# Editing a nanobody against an alphaproteobacterial lipoprotein

The target is a lipoprotein from Alphaproteobacteria: MNNIVKFPVVLLFVLTGCTETSPEQLKEIYSVSRLSNGSYSAMIEVRENHASQQDKFSQSAFNEICGGPAAITSRTVSAPFNKQTTYTQRTWNPAVGQLVQTASFPVNTPHVRMTYGFECS

The starting nanobody, numbered sequentially: QVQLVESGGGLVQAGGSLRLSCAASGNLDDIIVMGWYRQTPGSQRELVATIRSEDSIDAGNTNYVDSVKGRFTISGDNAKNTVYLQMSSLKPEDTAVYYCNLMKPSPFGPDLIQYWGQGTQVTVSS

In silico complex, binder last:
């Protein structure tokens, strides 16, 4: 059985409401690891055209992970690479009273890997 | 936020033509797919046509439900942030509310964020 097991759990930031993503979800999204010197390593793959604005979201995520101010101590961005991402459409199905997957769209777009070091205060 | 506004619906005789338009506004970065769906009372909303917007290989590719192939054409005008559905050889079974759809990636995974217009009525009389 091939378990392409988990895409990272994703929360939508929607419209008029704010939905908070828990520190545990953020650690998974950023693949956070604690280093031997007590600092943290984080990594996320993002679309190339989103990379210039990613730091703002990353700073906020690291603050949430720390439960207080985080200091970004290093930042690297990889060369671009094409990544196939399969996006899913979900649609409300009244017969079963829930969202169901109705389509998927494999898409190849340029991505970069962003790697951060950070410390909690 | 994305706002979608459909126009171009109306009453038309069987065999006639209509062109639907969908104007998009708001944050239009990273659009994956736009499309047209339709719904009749008591039924699920069904896909009519899609056009891919972002793909290093397949951008601009279209897809159609079999029942409209050869009669409907989806197209886009990036300068106007508008998607069209040219509908020809219309049949009474094409009668429905037509909805524009725009899909963007979720910021953290494979799920799509969908935006819908309010819909435009198309009625094809026999």
């Amino acid at each position: 059985m091939n378990n392409i097991v988990k895409f990272p759990v994703v929360l939508l930031f929607v419209l008029t409401g704010c939905t908070e993503t828990s520190p545990e979800q953020l650690k998974e999204i950023y693949s956070v690891s604690r280093l031997s010197n007590g600092s943290y390593s984080a990594m996320i793959e993002v679309r190339e055209n989103h990379a210039s604005q990613q730091d703002k979201f990353s700073q906020s995520a690291f603050n949430e992970i720390c439960g207080g101010p985080a200091a970004i101590t290093s930042r690297t961005v990889s060369a671009p690479f094409n990544k196939q991402t399969t996006y899913t459409q979900r649609t409300w199905n009244p017969a079963v009273g829930q969202l169901v997957q109705t389509a998927s769209f494999p898409v190849n777009t340029p991505h970069v890997r962003m790697t951060y070091g950070f410390e909690c205060s | 936020q994305v706002q979608l506004v459909e126009s171009g619906g109306g009453l038309v005789q069987a065999g006639g033509s209509l062109r639907l338009s969908c104007a998009a506004s708001g944050n239009l970065d990273d659009i994956i797919v736009m499309g047209w769906y339709r719904q009749t009372p008591g039924s699920q909303r069904e896909l009519v046509a899609t056009i891919r917007s972002e793909d290093s290989i397949d951008a601009g590719n279209t897809n159609y439900v079999d029942s409209v192939k050869g009669r409907f054409t989806i197209s886009g005008d990036n300068a106007k942030n508008t998607v069209y559905l040219q509908m020809s050889s219309l049949k009474p079974e094409d009668t429905a509310v037509y909805y524009c759809n725009l899909m963007k990636p979720s910021p953290f995974g494979p799920d799509l964020i969908q935006y819908w217009g309010q819909g435009t009525q198309v009625t094809v009389s026999s």

All structures and binding changes here are computed predictions, not experimental observations.

## The loops along the target's strands

Binder D111, in CDR3, forms a salt bridge with target R90. What happens to binding if we introduce D111E?

Predicted binding decreases from the starting design, our reference, and no reliable pose emerges. The charge is kept, so the longer side chain may be a poorer fit.

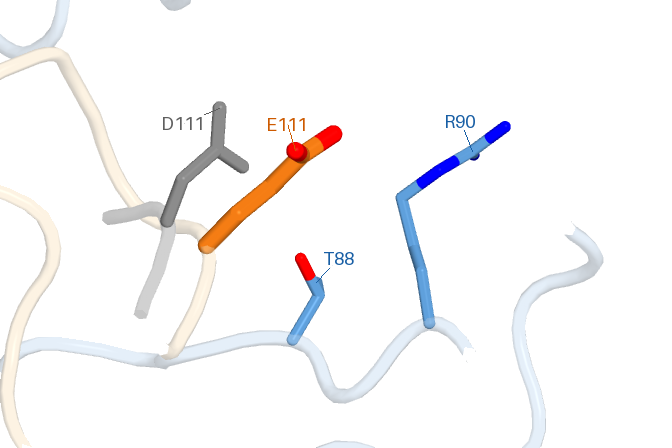
D111E beside target T88 and R90, with the old side chain gray, the new one orange and target residues blue. Dashes in these pictures mark polar contacts in a single prediction; the description keeps to bonds found in a majority of the models.

In CDR1, binder D30 pairs with target R47 and hydrogen-bonds to target N49. Imagine a candidate differing only by D30E: how would its affinity compare?

Its predicted affinity is lower, and its placement uncertain. Aspartate's shorter reach may suit these partners better.

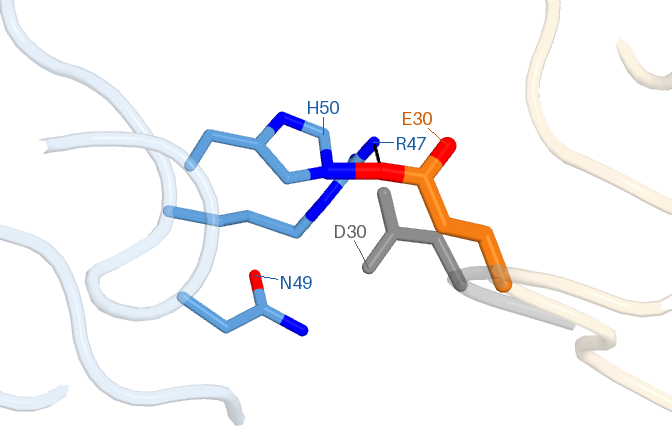
D30E with target R47, N49 and H50.

Binder S56 hydrogen-bonds to target N108, binder I57 packs against that residue, and binder Q114 hydrogen-bonds to target Q89 and R90's backbone. Do S56F, I57M and Q114Y together strengthen the hold?

No, predicted binding weakens, with no dependable pose. Aromatic rings may crowd these polar sites, but the edits cannot be judged separately.

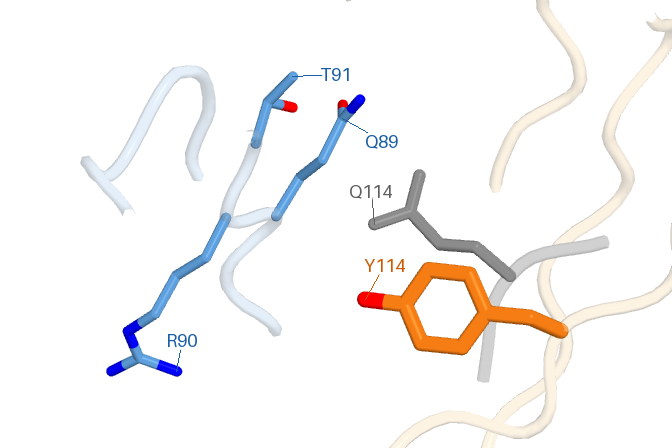
Q114Y with target Q89, R90 and T91.

Binder I32 rests against target Y87. Is I32V an upgrade?

No, it is a predicted downgrade, with no convincing pose. Valine is one carbon smaller and may cover the ring less well.

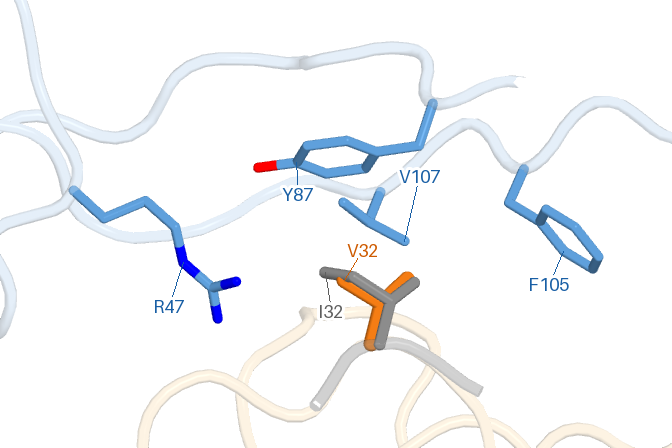
I32V among target R47, Y87, F105 and V107.

Binder V33 leans on target F105, binder R52 hydrogen-bonds to the backbone of target P106, and binder D111 pairs with target R90. Do V33F, R52L and D111Y improve recognition?

No, modelled recognition worsens and the pose is unresolved. Added bulk, leucine's inability to donate a side-chain hydrogen bond, or the lost charge could each contribute.

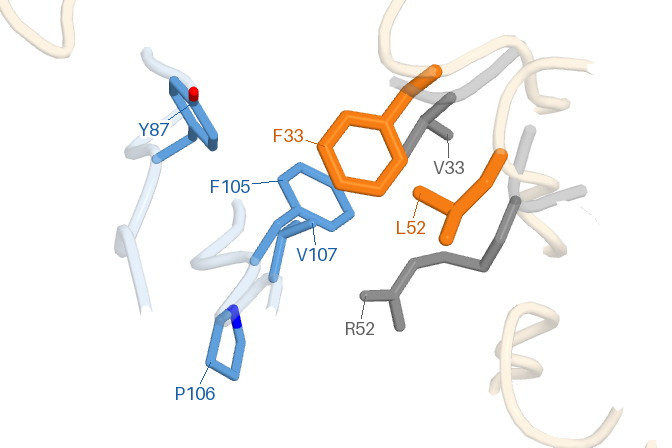
V33F and R52L near target Y87, F105, P106 and V107.

Binder I32 touches target Y87, binder E54 pairs with target R47, and binder L112 lies against target Y87, T88, Q89 and F105. Could I32N, E54L and L112E cost some grip?

Yes, the predicted grip loosens, leaving no trustworthy pose. Polar groups replace two hydrophobic contacts while a salt-bridging acid disappears, all plausible costs.

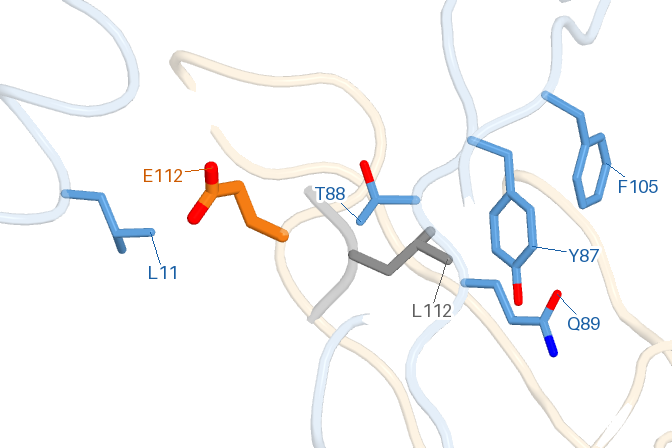
L112E with target Y87, T88, Q89 and F105.

Binder N101 grazes target Q89, binder F108 brushes target V10, and binder P110 shares a backbone hydrogen bond with target T88. Suppose we introduce N101D, F108I and P110G: what happens?

Predicted binding falls, and placement is doubtful. These light contacts explain little, though glycine might make CDR3 too flexible.

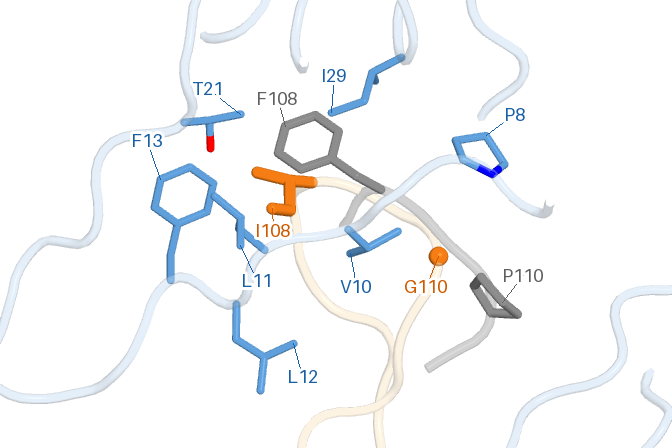
F108I and P110G overlaid on the reference pose, near target V10, L11 and F13.

Binder M103 nestles against target Q89 and F105. How would a candidate carrying only M103L compare?

Its affinity is predicted to be lower, without a settled pose. Branched leucine may fit less easily than flexible methionine.

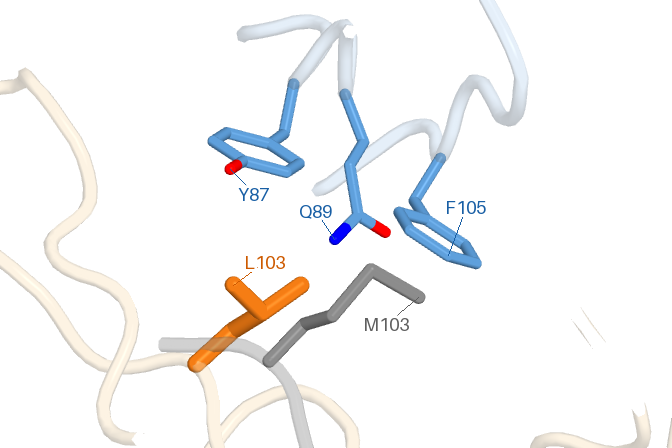
M103L with target Y87, Q89 and F105.

Binder E54 and D111 pair with target R47 and R90, respectively, and binder L112 packs against target Y87 and F105. Do E54Q, D111W and L112R strengthen binding?

No, computed binding weakens and no credible pose appears. Removing both acids and adding arginine near positive target residues may be unfavorable, though no edit is isolated.

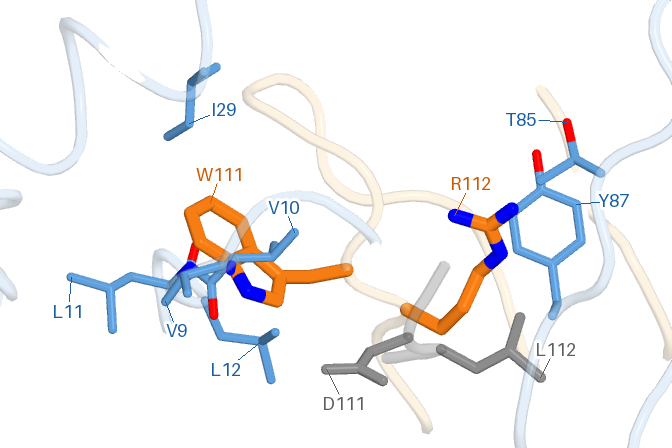
L112R and D111W overlaid on the reference pose, near target L11, T85 and Y87.

In CDR2, binder D55 contacts target V107 and hydrogen-bonds to the backbone of target N108. Is D55G an upgrade?

No, the prediction is a downgrade with an uncertain pose. Glycine offers no side chain for packing and may loosen the loop.

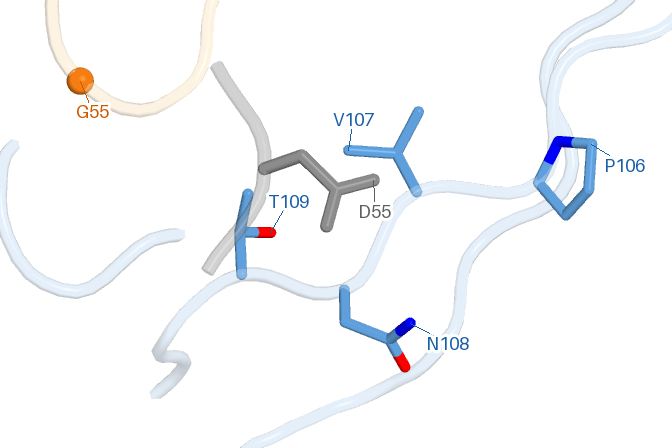
D55G overlaid on the reference pose, beside target V107 and N108.

## CDR3 and its surroundings

Binder P107 sits against target F13. Does P107W improve recognition?

Yes, predicted recognition improves greatly, and this candidate becomes the reference. The tryptophan packs against target H50, Q53, Q54 and F57 and hydrogen-bonds to target Q54. Its broad ring probably covers helical surface that proline could not reach.

The pose shifts too: binder R52 meets target F105, binder F108 meets target Y30, and binder S56 loses its hydrogen bonds to target N108.

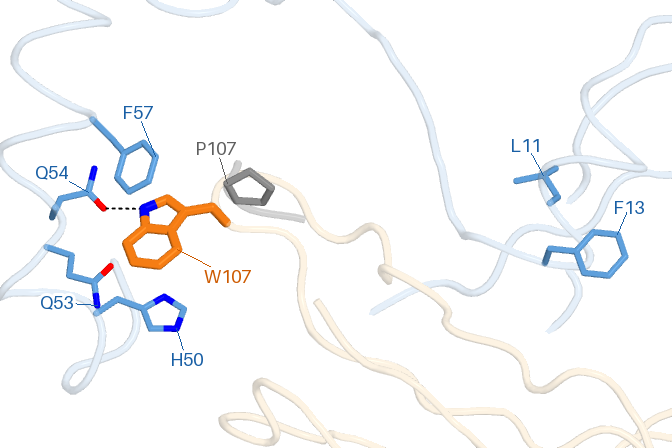
P107W with target F13, H50, Q53, Q54 and F57.

Binder S106 has no consistent partner. Binder L112 packs on target Y87, T88, Q89 and F105, and binder Q114 hydrogen-bonds to target Q89 and R90. Could S106G, L112I and Q114N cost some grip?

No, the predicted grip tightens, and all three edits join the reference. Binder G106 skims target H50, binder I112 retains packing only with target Y87, and binder N114 still hydrogen-bonds to target Q89.

As the pose shifts, binder D111 loses its salt bridge and binder P110 its backbone bond. In the framework, binder Y37 trades a hydrogen bond for packing on target Q89 and T102, while binder Q44 bonds to target T91. The benefit may lie in this reseating, but no single edit can be credited.

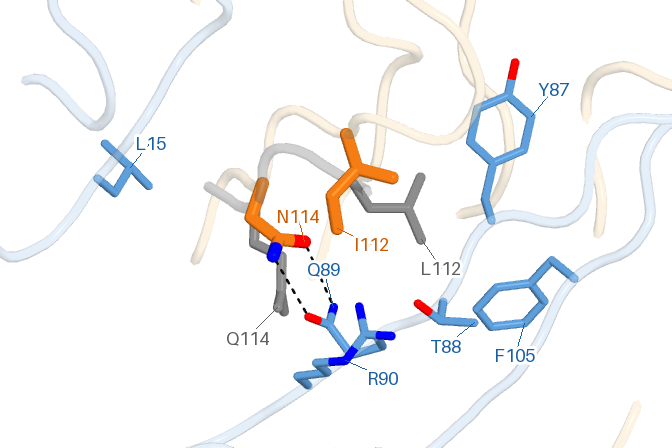
L112I and Q114N with target Y87, T88, Q89, R90 and F105.

## The interface around target Y87, Q89 and R47

Binder I32 still rests on target Y87. What happens to binding with I32R?

Predicted binding drops sharply, and the reference stands. In a different pose, the arginine hydrogen-bonds to the backbone of target E45 and lies near the like-charged target K83. A long, charged side chain probably cannot replace isoleucine's compact packing.

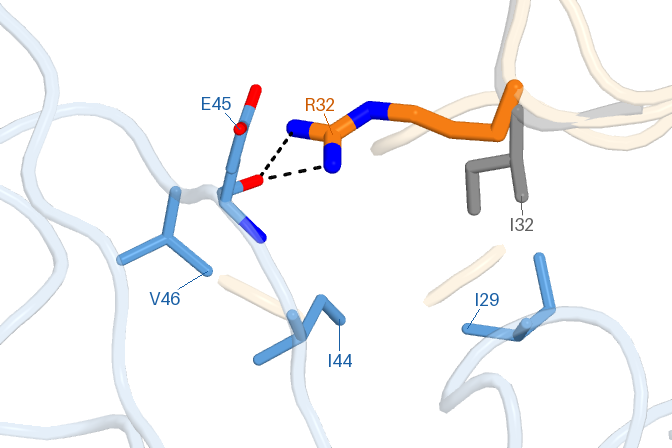
I32R near target I44, E45 and V46, with the old binder overlaid on the new pose.

Binder N114 hydrogen-bonds to target Q89. Imagine a candidate differing only by N114L: how does it compare?

Predicted affinity is much lower, with no reliable pose. Leucine is similar in size but lacks the amide, suggesting that the hydrogen bond matters.

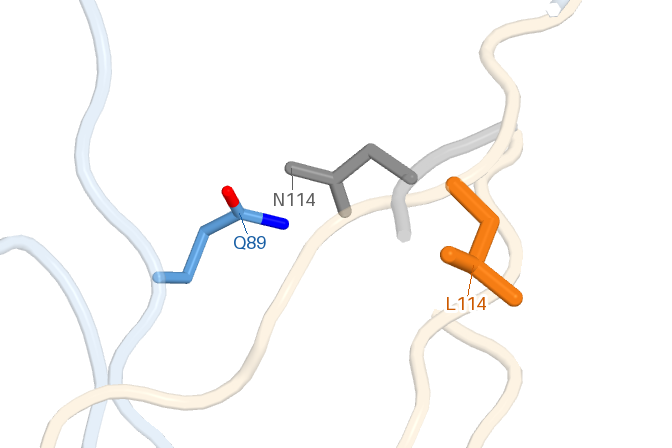
N114L overlaid on the reference pose, beside target Q89.

Binder I32 packs on target Y87, binder E54 now lacks a steady partner, and binder P110 only skims target T85, T86 and Y87. Do I32V, E54T and P110M strengthen the hold?

No, predicted binding is far weaker and the pose unclear. I32V already fared poorly alone, making it a suspect, although that was in the starting design.

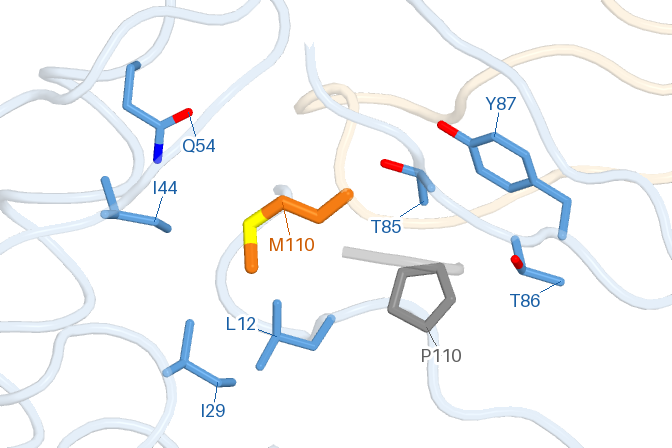
P110M overlaid on the reference pose, near target T85, T86 and Y87.

Binder D55 and Y115 have no lasting target contacts, and binder I57 just brushes target N108. Is combining D55I, I57F and Y115G an upgrade?

No, it is a large predicted downgrade, without a dependable pose. The contacts do not explain it; these residues may help shape their loops.

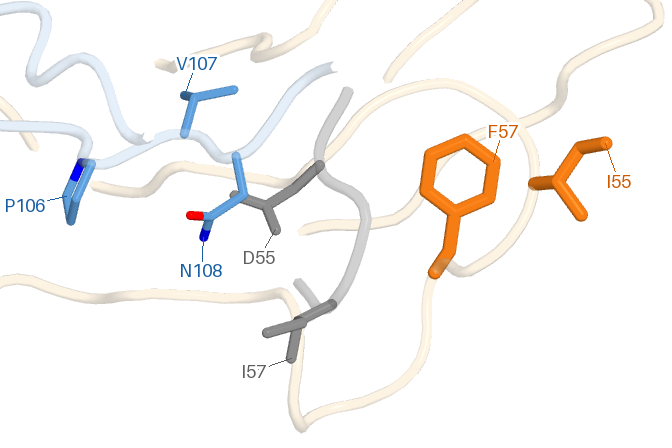
I57F and D55I overlaid on the reference pose, near target P106, V107 and N108.

Binder P110 lightly touches target T85, T86 and Y87. Does P110M alone improve recognition?

Yes, modelled recognition improves, and the edit enters the reference. Methionine packs against target T85, probably helped by its longer reach. The earlier loss with this edit therefore likely came from I32V, E54T or the combination.

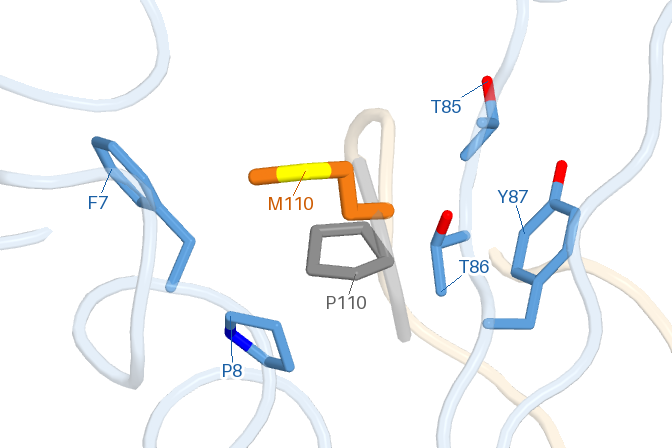
P110M with target T85, T86 and Y87.

In this reference, binder E54 forms a salt bridge with target R47 and packs against target V107. Could E54W cost some grip?

Yes, the predicted grip loosens greatly, so the edit is dropped. The binder adopts another pose, where the tryptophan finds no steady partner. Losing the charge pair and adding bulk may both contribute.

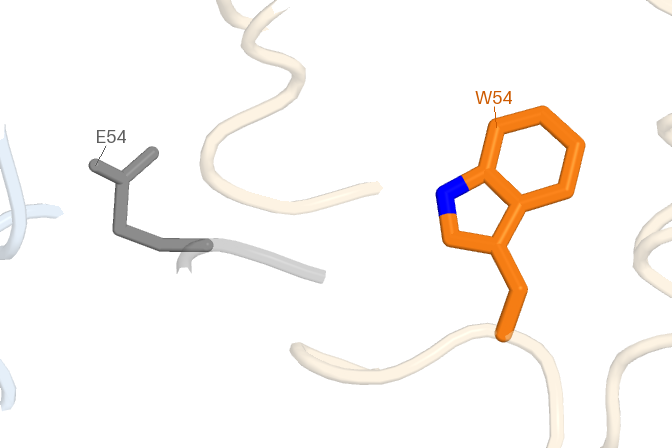
E54W with the old binder overlaid on the new pose and no target residue close enough to draw.

## What the target favors

The best design carries S106G, P107W, P110M, L112I and Q114N, and is predicted to bind far better than the start, with a confidently modelled interface: QVQLVESGGGLVQAGGSLRLSCAASGNLDDIIVMGWYRQTPGSQRELVATIRSEDSIDAGNTNYVDSVKGRFTISGDNAKNTVYLQMSSLKPEDTAVYYCNLMKPGWFGMDIINYWGQGTQVTVSS

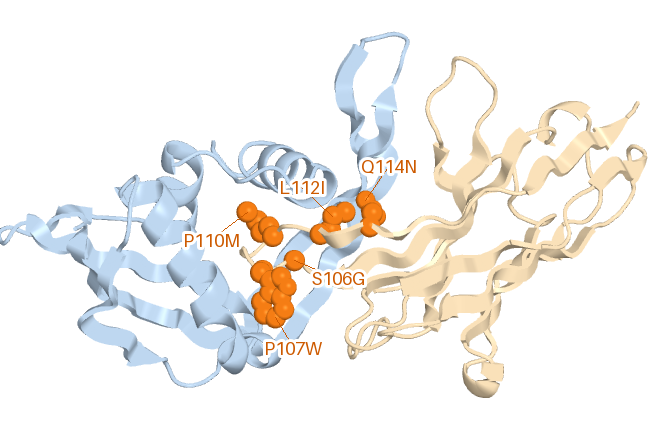
The final complex, with the target pale blue, the binder pale orange and changed side chains as orange spheres.

The predictions favor a large aromatic at binder position 107, against target H50, Q53 and F57, and methionine at binder 110, against target T85. Binder F108 adds hydrophobic packing on target L15, I29, Y30 and F57.

Along the strands, they favor isoleucines at binder 32 and 112 on target Y87, with binder V33 and M103 on target F105. Target Q89 suits an amide at binder 114, and target R47 suits the acids of binder D30 and E54. Binder G106 and framework Q44 add hydrogen bonds to target H50 and T91, respectively, though neither was tested alone.

The predictions argue against shrinking or charging binder 32, leucine at binder 103 or 114, and tryptophan at binder 54. They also caution against assuming that conservative edits such as D30E and D111E, or edits to residues with few contacts, are harmless.